Q: What is the target, and where is its site?

A: It is an archaeal DUF302 domain-containing protein. The site combines a strand edge, hydrophobic patches, exposed backbone and a lysine-bearing helix.

Q: Here is the target: MYGHKKQIDAGFEETVSRTKEALKAEGFGILTEIDVKATLKKKLDVEWDKYIILGACNPPFAYKALQAEKEIGLMLPCNVIVYEESGRVFVSAILPTQAMGMIDNPELKDIAVQVEEKLKKTIDNV

And the starting 76-residue minibinder: SPPVSPETRLQIQLALQQAQIFQQFFGGADDFAFEDDDDDDDATFRFNLDFLGGDPDAIRLFRRLFNQQFFGLDDD

Modelled complex:
């Protein structure tokens, strides 16, 4: 499992707002927002439940990660999603240590663990 | 005015990288909007500006780099 997921007892739009605030509280800047429902409708004419992808970045950790391994840019920024399923709303954040598999670089591994702890705290505080 | 910080430049580059990936898979420059643009547009990908802290030089840089990357506008 590559995400830390939590069901939120609130509407989709409220959950998105609370997720953004929880990310900001842990030092993440929110850079981008992808409306997946609108994208699938516009590009593929496919109906989908509400689904948003937030691209989030904690700059000191992102900078350290790039210094430790330039190729990590393929895994940045960290994605956090909010989606609706069967009338329920979920929030989920990427777990860097799971998404990257075995990390050979000790500096990158330490950074990934710290980012992951902050992302878990973010989700737990939504 | 002071230069835009390395951290802010990194955040801008990451935002533009995500937009580039999105465009490669879904196409269309009309899919993008900045959060301070009119929200009535049919945009499916939005750039958030809060991380810029209201710095007008940073916002200007972000918009300029976006236009260069996605519309090919050169600053001669």
């Amino acid at each position: 499992m590559y995400g830390h997921k939590k069901q939120i007892d609130a509407g989709f739009e409220e959950t998105v707002s609370r997720t953004k605030e929880a990310l900001k509280a842990e030092g993440f800047g929110i850079l981008t927002e992808i409306d997946v429902k609108a994208t699938l409708k516009k590009k593929l004419d496919v109906e989908w439940d509400k689904y948003i992808i937030l691209g989030a970045c904690n700059p000191p950790f992102a900078y350290k990660a790039l210094q430790a391994e330039k190729e990590i840019g393929l895994m940045l920024p960290c994605n956090v999603i909010v989606y609706e399923e069967s009338g329920r709303v979920f929030v989920s954040a990427i777990l860097p240590t799971q998404a990257m598999g075995m990390i050979d670089n000790p500096e990158l591994k330490d950074i990934a663990v710290q980012v992951e702890e902050k992302l878990k705290k973010t989700i737990d505080n939504v | 005015s002071p230069p835009v910080s390395p951290e802010t430049r990194l955040q801008i580059q990451l935002a533009l990288q995500q937009a580039q990936i999105f465009q490669q898979f879904f196409g269309g420059a009309d899919d993008f909007a900045f959060e301070d643009d009119d929200d009535d547009d049919d945009a499916t990908f939005r750039f958030n500006l809060d991380f810029l802290g209201g710095d007008p030089d940073a916002i200007r840089l972000f918009r300029r780099l976006f236009n260069q990357q996605f519309f090919g506008l050169d600053d001669d």

How should I read the outcomes?

A: Every complex is modelled, and every binding outcome is a prediction from those models rather than a measurement. Each variant is built on, and compared with, the best so far: the working design.

Q: The binder's Phe47, on a strand, rests against target Thr32. Is F47D predicted to be affinity-enhancing, affinity-reducing or affinity-neutral?

A: Strongly affinity-reducing, so it is dropped. No reliable binding arrangement emerges. Aspartate probably removes useful packing and puts a charge where water has limited access.

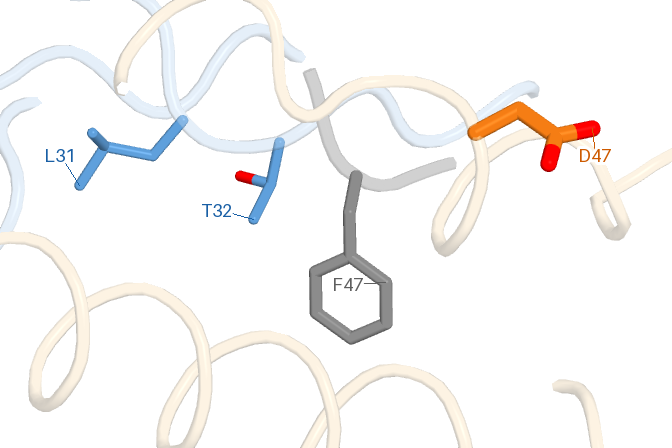
F47D laid onto the earlier pose, with the old side chain gray, the new one orange, and target Leu31 and Thr32 blue. In every panel, a dashed line is a polar contact in that particular model; some don't hold up in repeat predictions, and the text doesn't count them.

Q: Binder Asp31 forms salt bridges with target Lys42 and Lys43, Arg46 pairs backbones with Glu33, Asp50 bridges to Lys24, and Phe51 touches Leu31. Is the D31Y, R46K, D50S, F51L variant an upgrade or a downgrade?

A: A predicted downgrade, and it is set aside. Its placement is uncertain. Lost charge pairing or reduced packing could contribute, but the swaps cannot be separated.

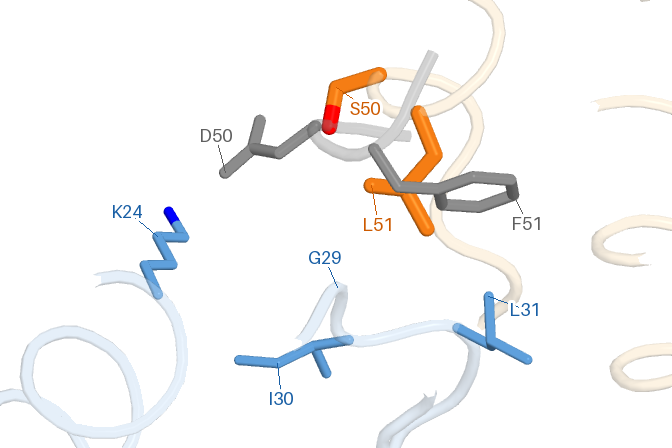
F51L and D50S, with target Lys24, Gly29, Ile30 and Leu31.

Q: Leu14, on the binder's first helix, nestles against target Cys57 and Leu76. Tighter or looser binding after L14W?

A: Looser, by prediction, so leucine stays. The binder finds no convincing fit, suggesting that this hydrophobic spot lacks room for tryptophan's double ring.

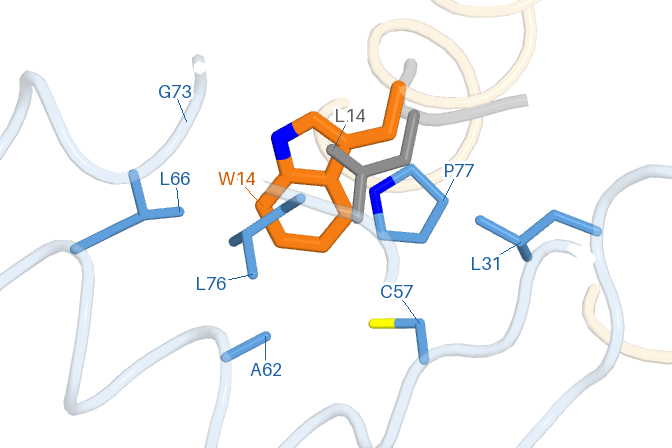
L14W among target Leu31, Cys57, Ala62, Leu66 and Leu76.

Q: Binder Phe22 contacts target Ile34 and Thr39, Gly27's backbone hydrogen-bonds to Lys43, Asp31 pairs with Lys42 and Lys43, and Phe47 meets Thr32. Are F22T, G27S, D31W and F47H together expected to increase affinity?

A: No; a large decrease is expected, and none is kept. The new contacts are unclear. Making both phenylalanines more polar plausibly weakens packing, though no single swap can be blamed.

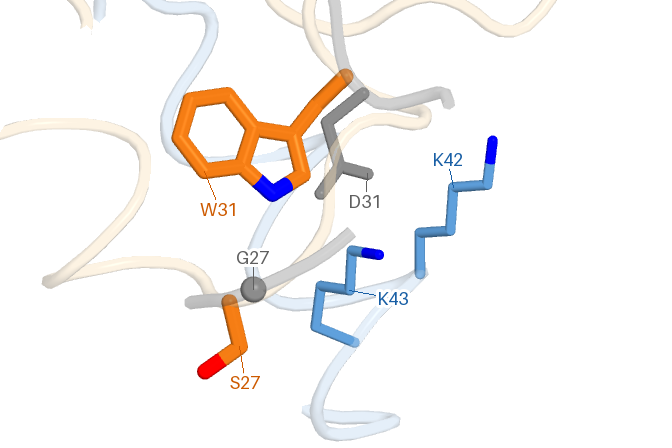
D31W and G27S, with target Lys42 and Lys43.

Q: How would you categorise D50H alone, which replaces the binder loop's salt bridge partner for target Lys24?

A: Affinity-neutral in the prediction, so the working design stands. His50 makes no lasting target contact. The bridge seems dispensable, perhaps because water competes well for surface charges.

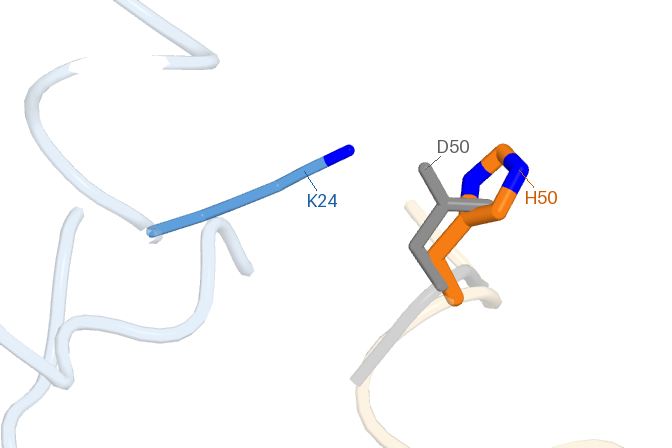
D50H beside target Lys24.

Q: Binder Leu10 lies against target Ala62, Tyr63 and Leu66, while the loop's Gly27 bonds to Lys43, Asp30 to Lys42, and Asp31 to both. Are L10Y, G27E, D30W and D31E an upgrade or a downgrade?

A: A large predicted downgrade, and all are discarded. The complex is poorly defined. Tyrosine may crowd leucine's niche, or losing glycine may strain the loop, but neither idea is tested alone.

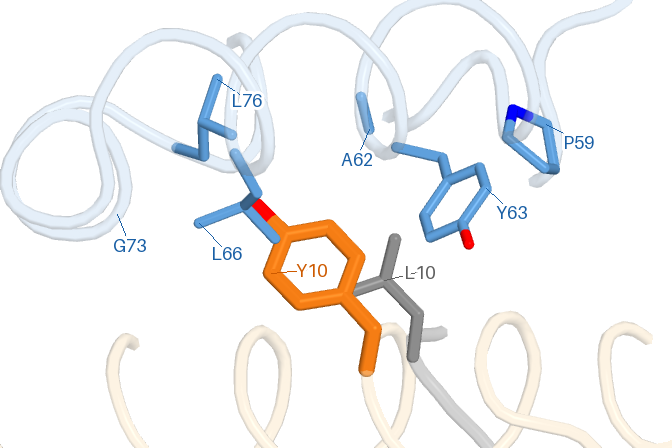
L10Y among target Pro59, Ala62, Tyr63 and Leu66.

Q: Ile21, on the binder's first helix, has no consistent contact with the target. Tighter or looser after I21R?

A: Much tighter, as modelled, and it joins the working design. Arg21 hydrogen-bonds to the backbone of target Gly73, Leu74 and Leu76, although binder Phe26 loses its backbone bond to Lys43. Arginine's long side chain ends in a fan of hydrogen-bond donors, which probably satisfies carbonyl oxygens that isoleucine cannot.

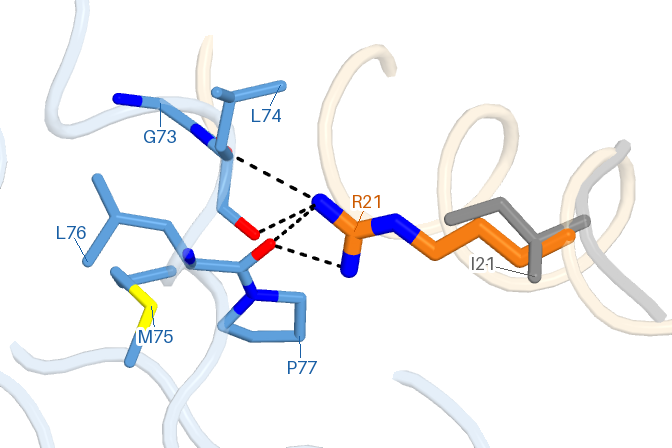
I21R beside the target stretch from Gly73 to Pro77.

Q: With binder Arg21 holding that backbone, is R21Y expected to increase affinity?

A: No; a decrease is expected, so arginine stays. Tyr21 only grazes target Leu74. A lone hydroxyl on a rigid ring apparently cannot reproduce arginine's bonding.

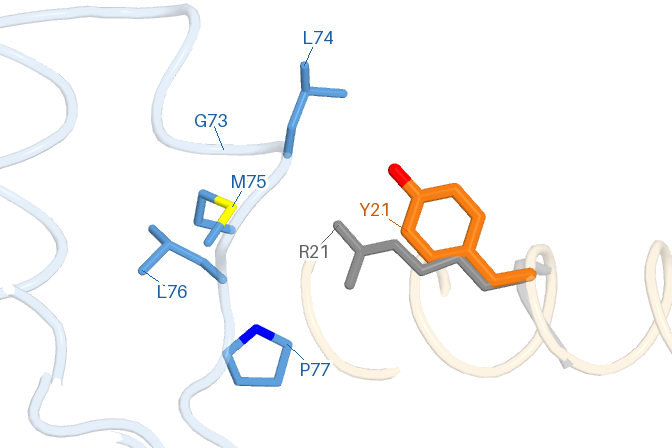
R21Y, with target Gly73, Leu74, Met75, Leu76 and Pro77.

Q: Ala15, on the same binder helix, lightly brushes target Leu31 and Thr32. Which category does A15W fall into?

A: It is predicted to be strongly affinity-reducing, so alanine remains. No dependable pose results. The light contact probably marks a narrow gap between helix and target, too tight for tryptophan.

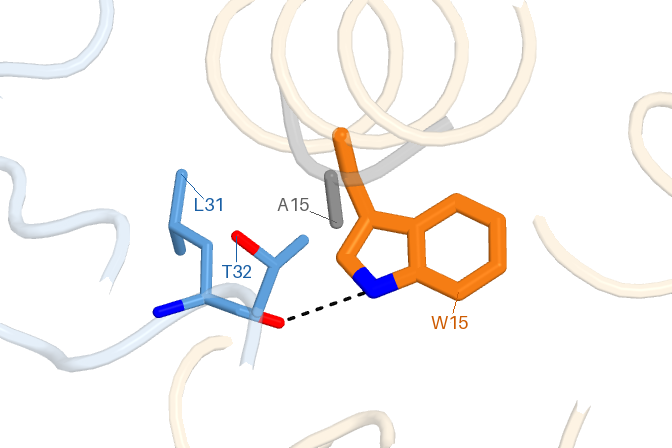
A15W beside target Leu31 and Thr32.

Q: Binder Asp31 pairs with target Lys42 and Lys43. Is D31W by itself an upgrade or a downgrade?

A: Neither; a predicted sideways move, which is not adopted. Trp31 lies against target Thr39, Lys42 and Lys43. Binder Phe26 and Asp30 gain backbone bonds to the lysines, and Thr44 gains a bond to Thr39, while Gly27 loses its bond and Thr44 its packing against Lys42. Lysine has a greasy stem beneath its charged tip, so packing may compensate for the lost salt bridges.

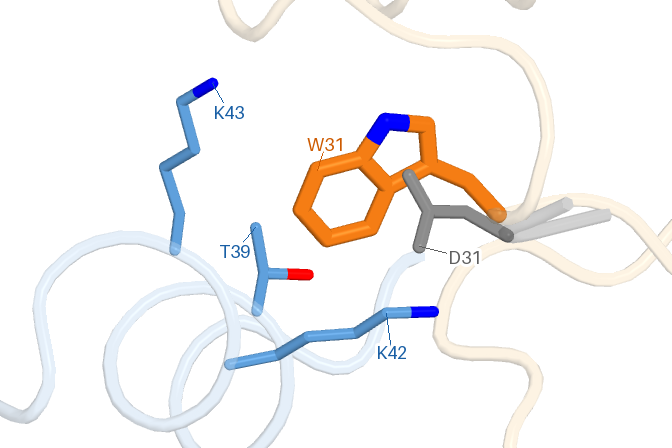
D31W, with target Thr39, Lys42 and Lys43.

Q: Now take Q11H, F26Y, D31M and N48D. Binder Gln11 touches target Leu31, Cys57 and Pro59; Phe26 touches Thr39 and Lys43; Asp31 pairs with the lysines. Binder Asn48 sits against Ile30 and Leu31, pairs backbones with Leu31 and hydrogen-bonds to Glu33. Tighter or looser?

A: Far looser, by computation, and none is retained. The binder cannot be placed reliably. Its Asp48 might repel target Glu33, but the other swaps could matter too.

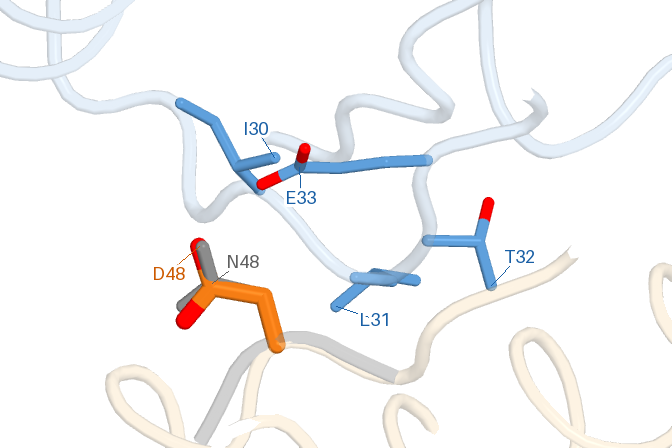
N48D beside target Ile30, Leu31, Thr32 and Glu33.

Q: Glu7, on the binder's first helix, touches target Pro59. The binder's loop residues Asp41 and Asp76, and Leu65 on its second helix, make no persistent target contact. Are E7L, D41P, L65E and D76Q expected to increase affinity?

A: Yes, an increase is expected, and all four enter the working design. Leu7 reaches target Tyr63 as well as Pro59; the others still make no lasting contact. Binder Asp30 gains a backbone bond to Lys42, and Gln11 loses touch with Cys57. Added hydrophobic packing is a plausible cause, but leucine's share is not isolated.

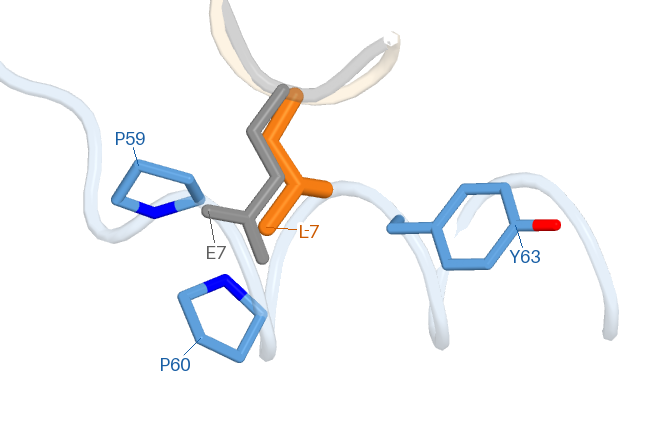
E7L, with target Pro59, Pro60 and Tyr63.

Q: Phe26, at the end of the binder's first helix, leans on target Thr39 and Lys43. How would you categorise F26Q?

A: Affinity-reducing, as predicted, so it is dropped. Gln26 merely skims Lys43, and binder Gly27 loses its backbone bond to that lysine. This patch seems to prefer a broad nonpolar face to a flexible amide.

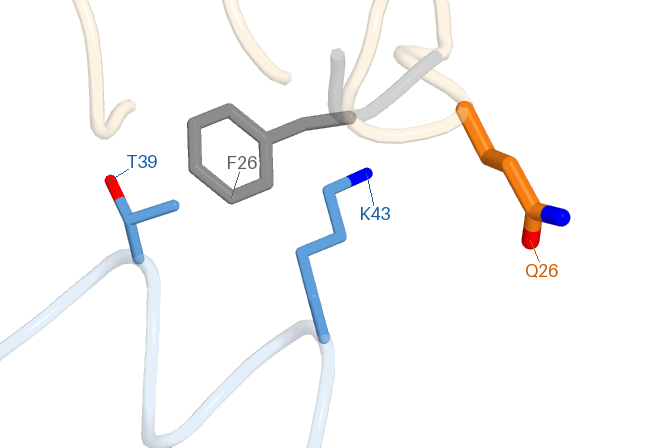
F26Q beside target Thr39 and Lys43.

Q: Binder Gln11 contacts target Leu31 and Pro59, Ala15 brushes Leu31 and Thr32, Phe45 covers Thr32 and Ile34, and Phe51 meets Leu31. Upgrade or downgrade for Q11I, A15V, F45Y and F51Y?

A: A steep predicted downgrade, leaving the working design unchanged. No trustworthy arrangement appears. Branched side chains might crowd the target strand, or new hydroxyls might be buried without partners; the cause is unresolved.

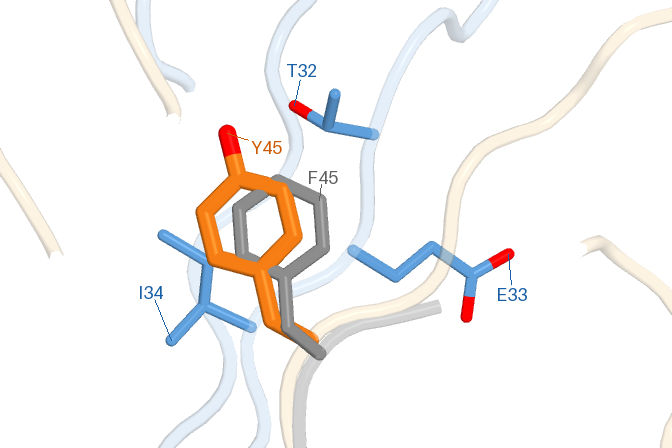
F45Y, with target Thr32, Glu33 and Ile34.

Q: Binder Leu7 touches target Pro59 and Tyr63. Binder Asp30 and Asp42 make backbone bonds to Lys42, Asp30 adds a salt bridge, and Leu49 has no regular target partner. Tighter or looser after L7E, D30E, D42N and L49D?

A: Much looser in the prediction, so none is kept. Glu7 retains only Pro59, Glu30 scarcely reaches Lys42 and Lys43, Asn42 keeps its bond, and Asp49 remains unengaged. Binder Gln11 regains Cys57, while Phe47 loses Thr32. Reduced packing and charge pairing probably contribute, in unknown proportions.

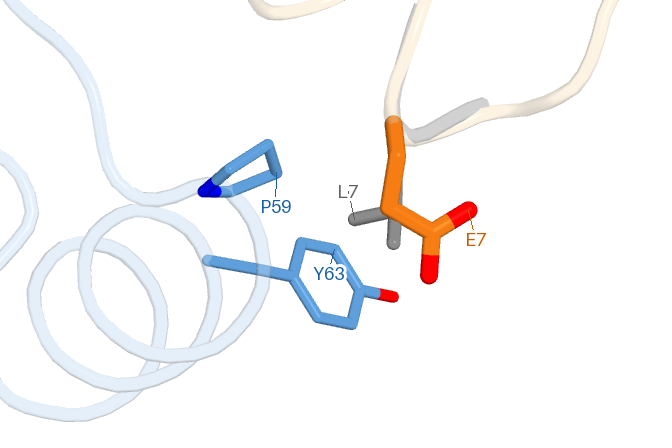
L7E beside target Pro59 and Tyr63.

Q: Binder Phe26 rests on target Thr39 and Lys43. Is F26W expected to increase affinity?

A: Yes, an increase is expected, and the working design takes it. Trp26 keeps those partners and adds target Leu40 and Leu44. The larger ring probably covers more hydrophobic surface, consistent with glutamine's poorer showing.

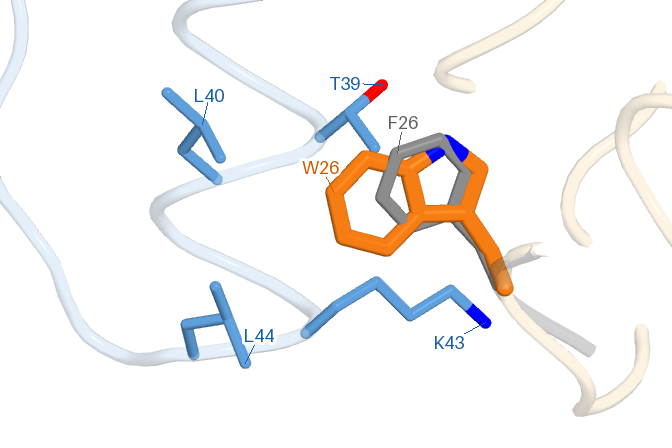
F26W among target Thr39, Leu40, Lys43 and Leu44.

Q: Binder Arg21 bonds to the backbone of target Gly73, Leu74 and Leu76. Is R21W affinity-enhancing, affinity-reducing or affinity-neutral?

A: Affinity-reducing, as computed, so arginine is retained. Trp21 has no sustained target contact. As with tyrosine, bulk seems a poor substitute for well-placed hydrogen-bond donors.

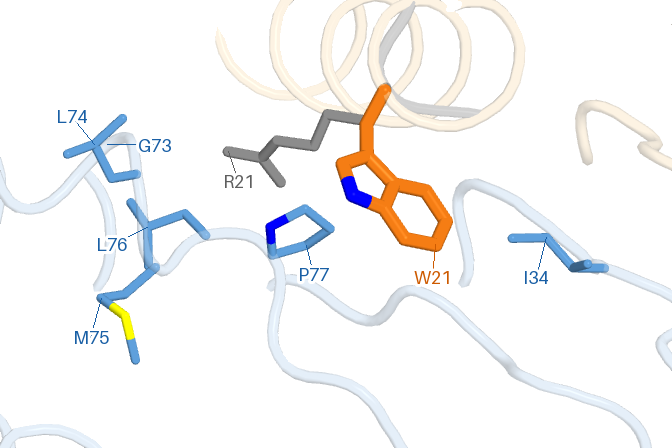
R21W, with target Ile34 and Gly73 through Pro77.

Q: Which design comes out best overall?

A: The one carrying E7L, I21R, F26W, D41P, L65E and D76Q. It is predicted to bind far better than the start, and its interface is modelled with confidence.

Its sequence is: SPPVSPLTRLQIQLALQQAQRFQQFWGGADDFAFEDDDDDPDATFRFNLDFLGGDPDAIRLFRREFNQQFFGLDDQ

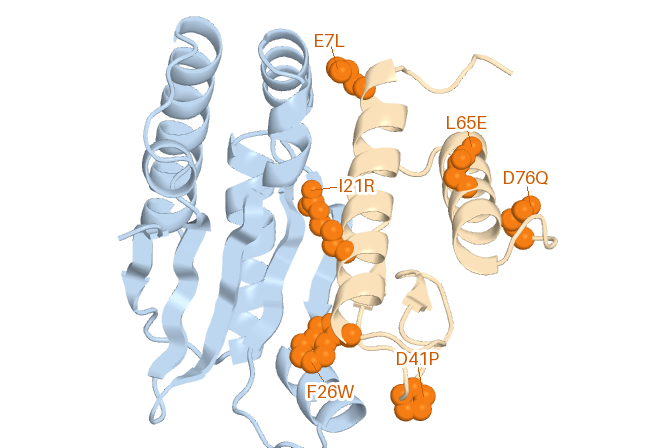
The whole final complex, with the target pale blue, the binder pale orange, and side chains that differ from the start as orange spheres.

Q: What does this target want from a binder?

A: The predictions most clearly favor arginine at binder position 21, donating hydrogen bonds to the target backbone around Gly73 to Leu76, and tryptophan at 26, covering the patch around target Leu40 and Leu44. Along the same binder helix, they favor leucine at 14 and alanine at 15 over tryptophan. Leu7, Leu10 and Phe22 add packing, though their support comes from combined swaps, and Gln17 and Gln18 supply hydrogen bonds that no variant tests.

At the target's strand edge, the favored design pairs backbones through binder Thr44, Arg46 and Asn48, with Phe45 and Phe51 packed alongside. Phe47 also looks worth keeping, although it shows no steady target contact in the final complex and may instead support the binder's fold. The salt bridges from binder Asp31 and Asp50 appear replaceable.

The predictions argue against great bulk at binder positions 14 and 15, aspartate at 47, aromatic rings at 21 and a flexible polar side chain at 26.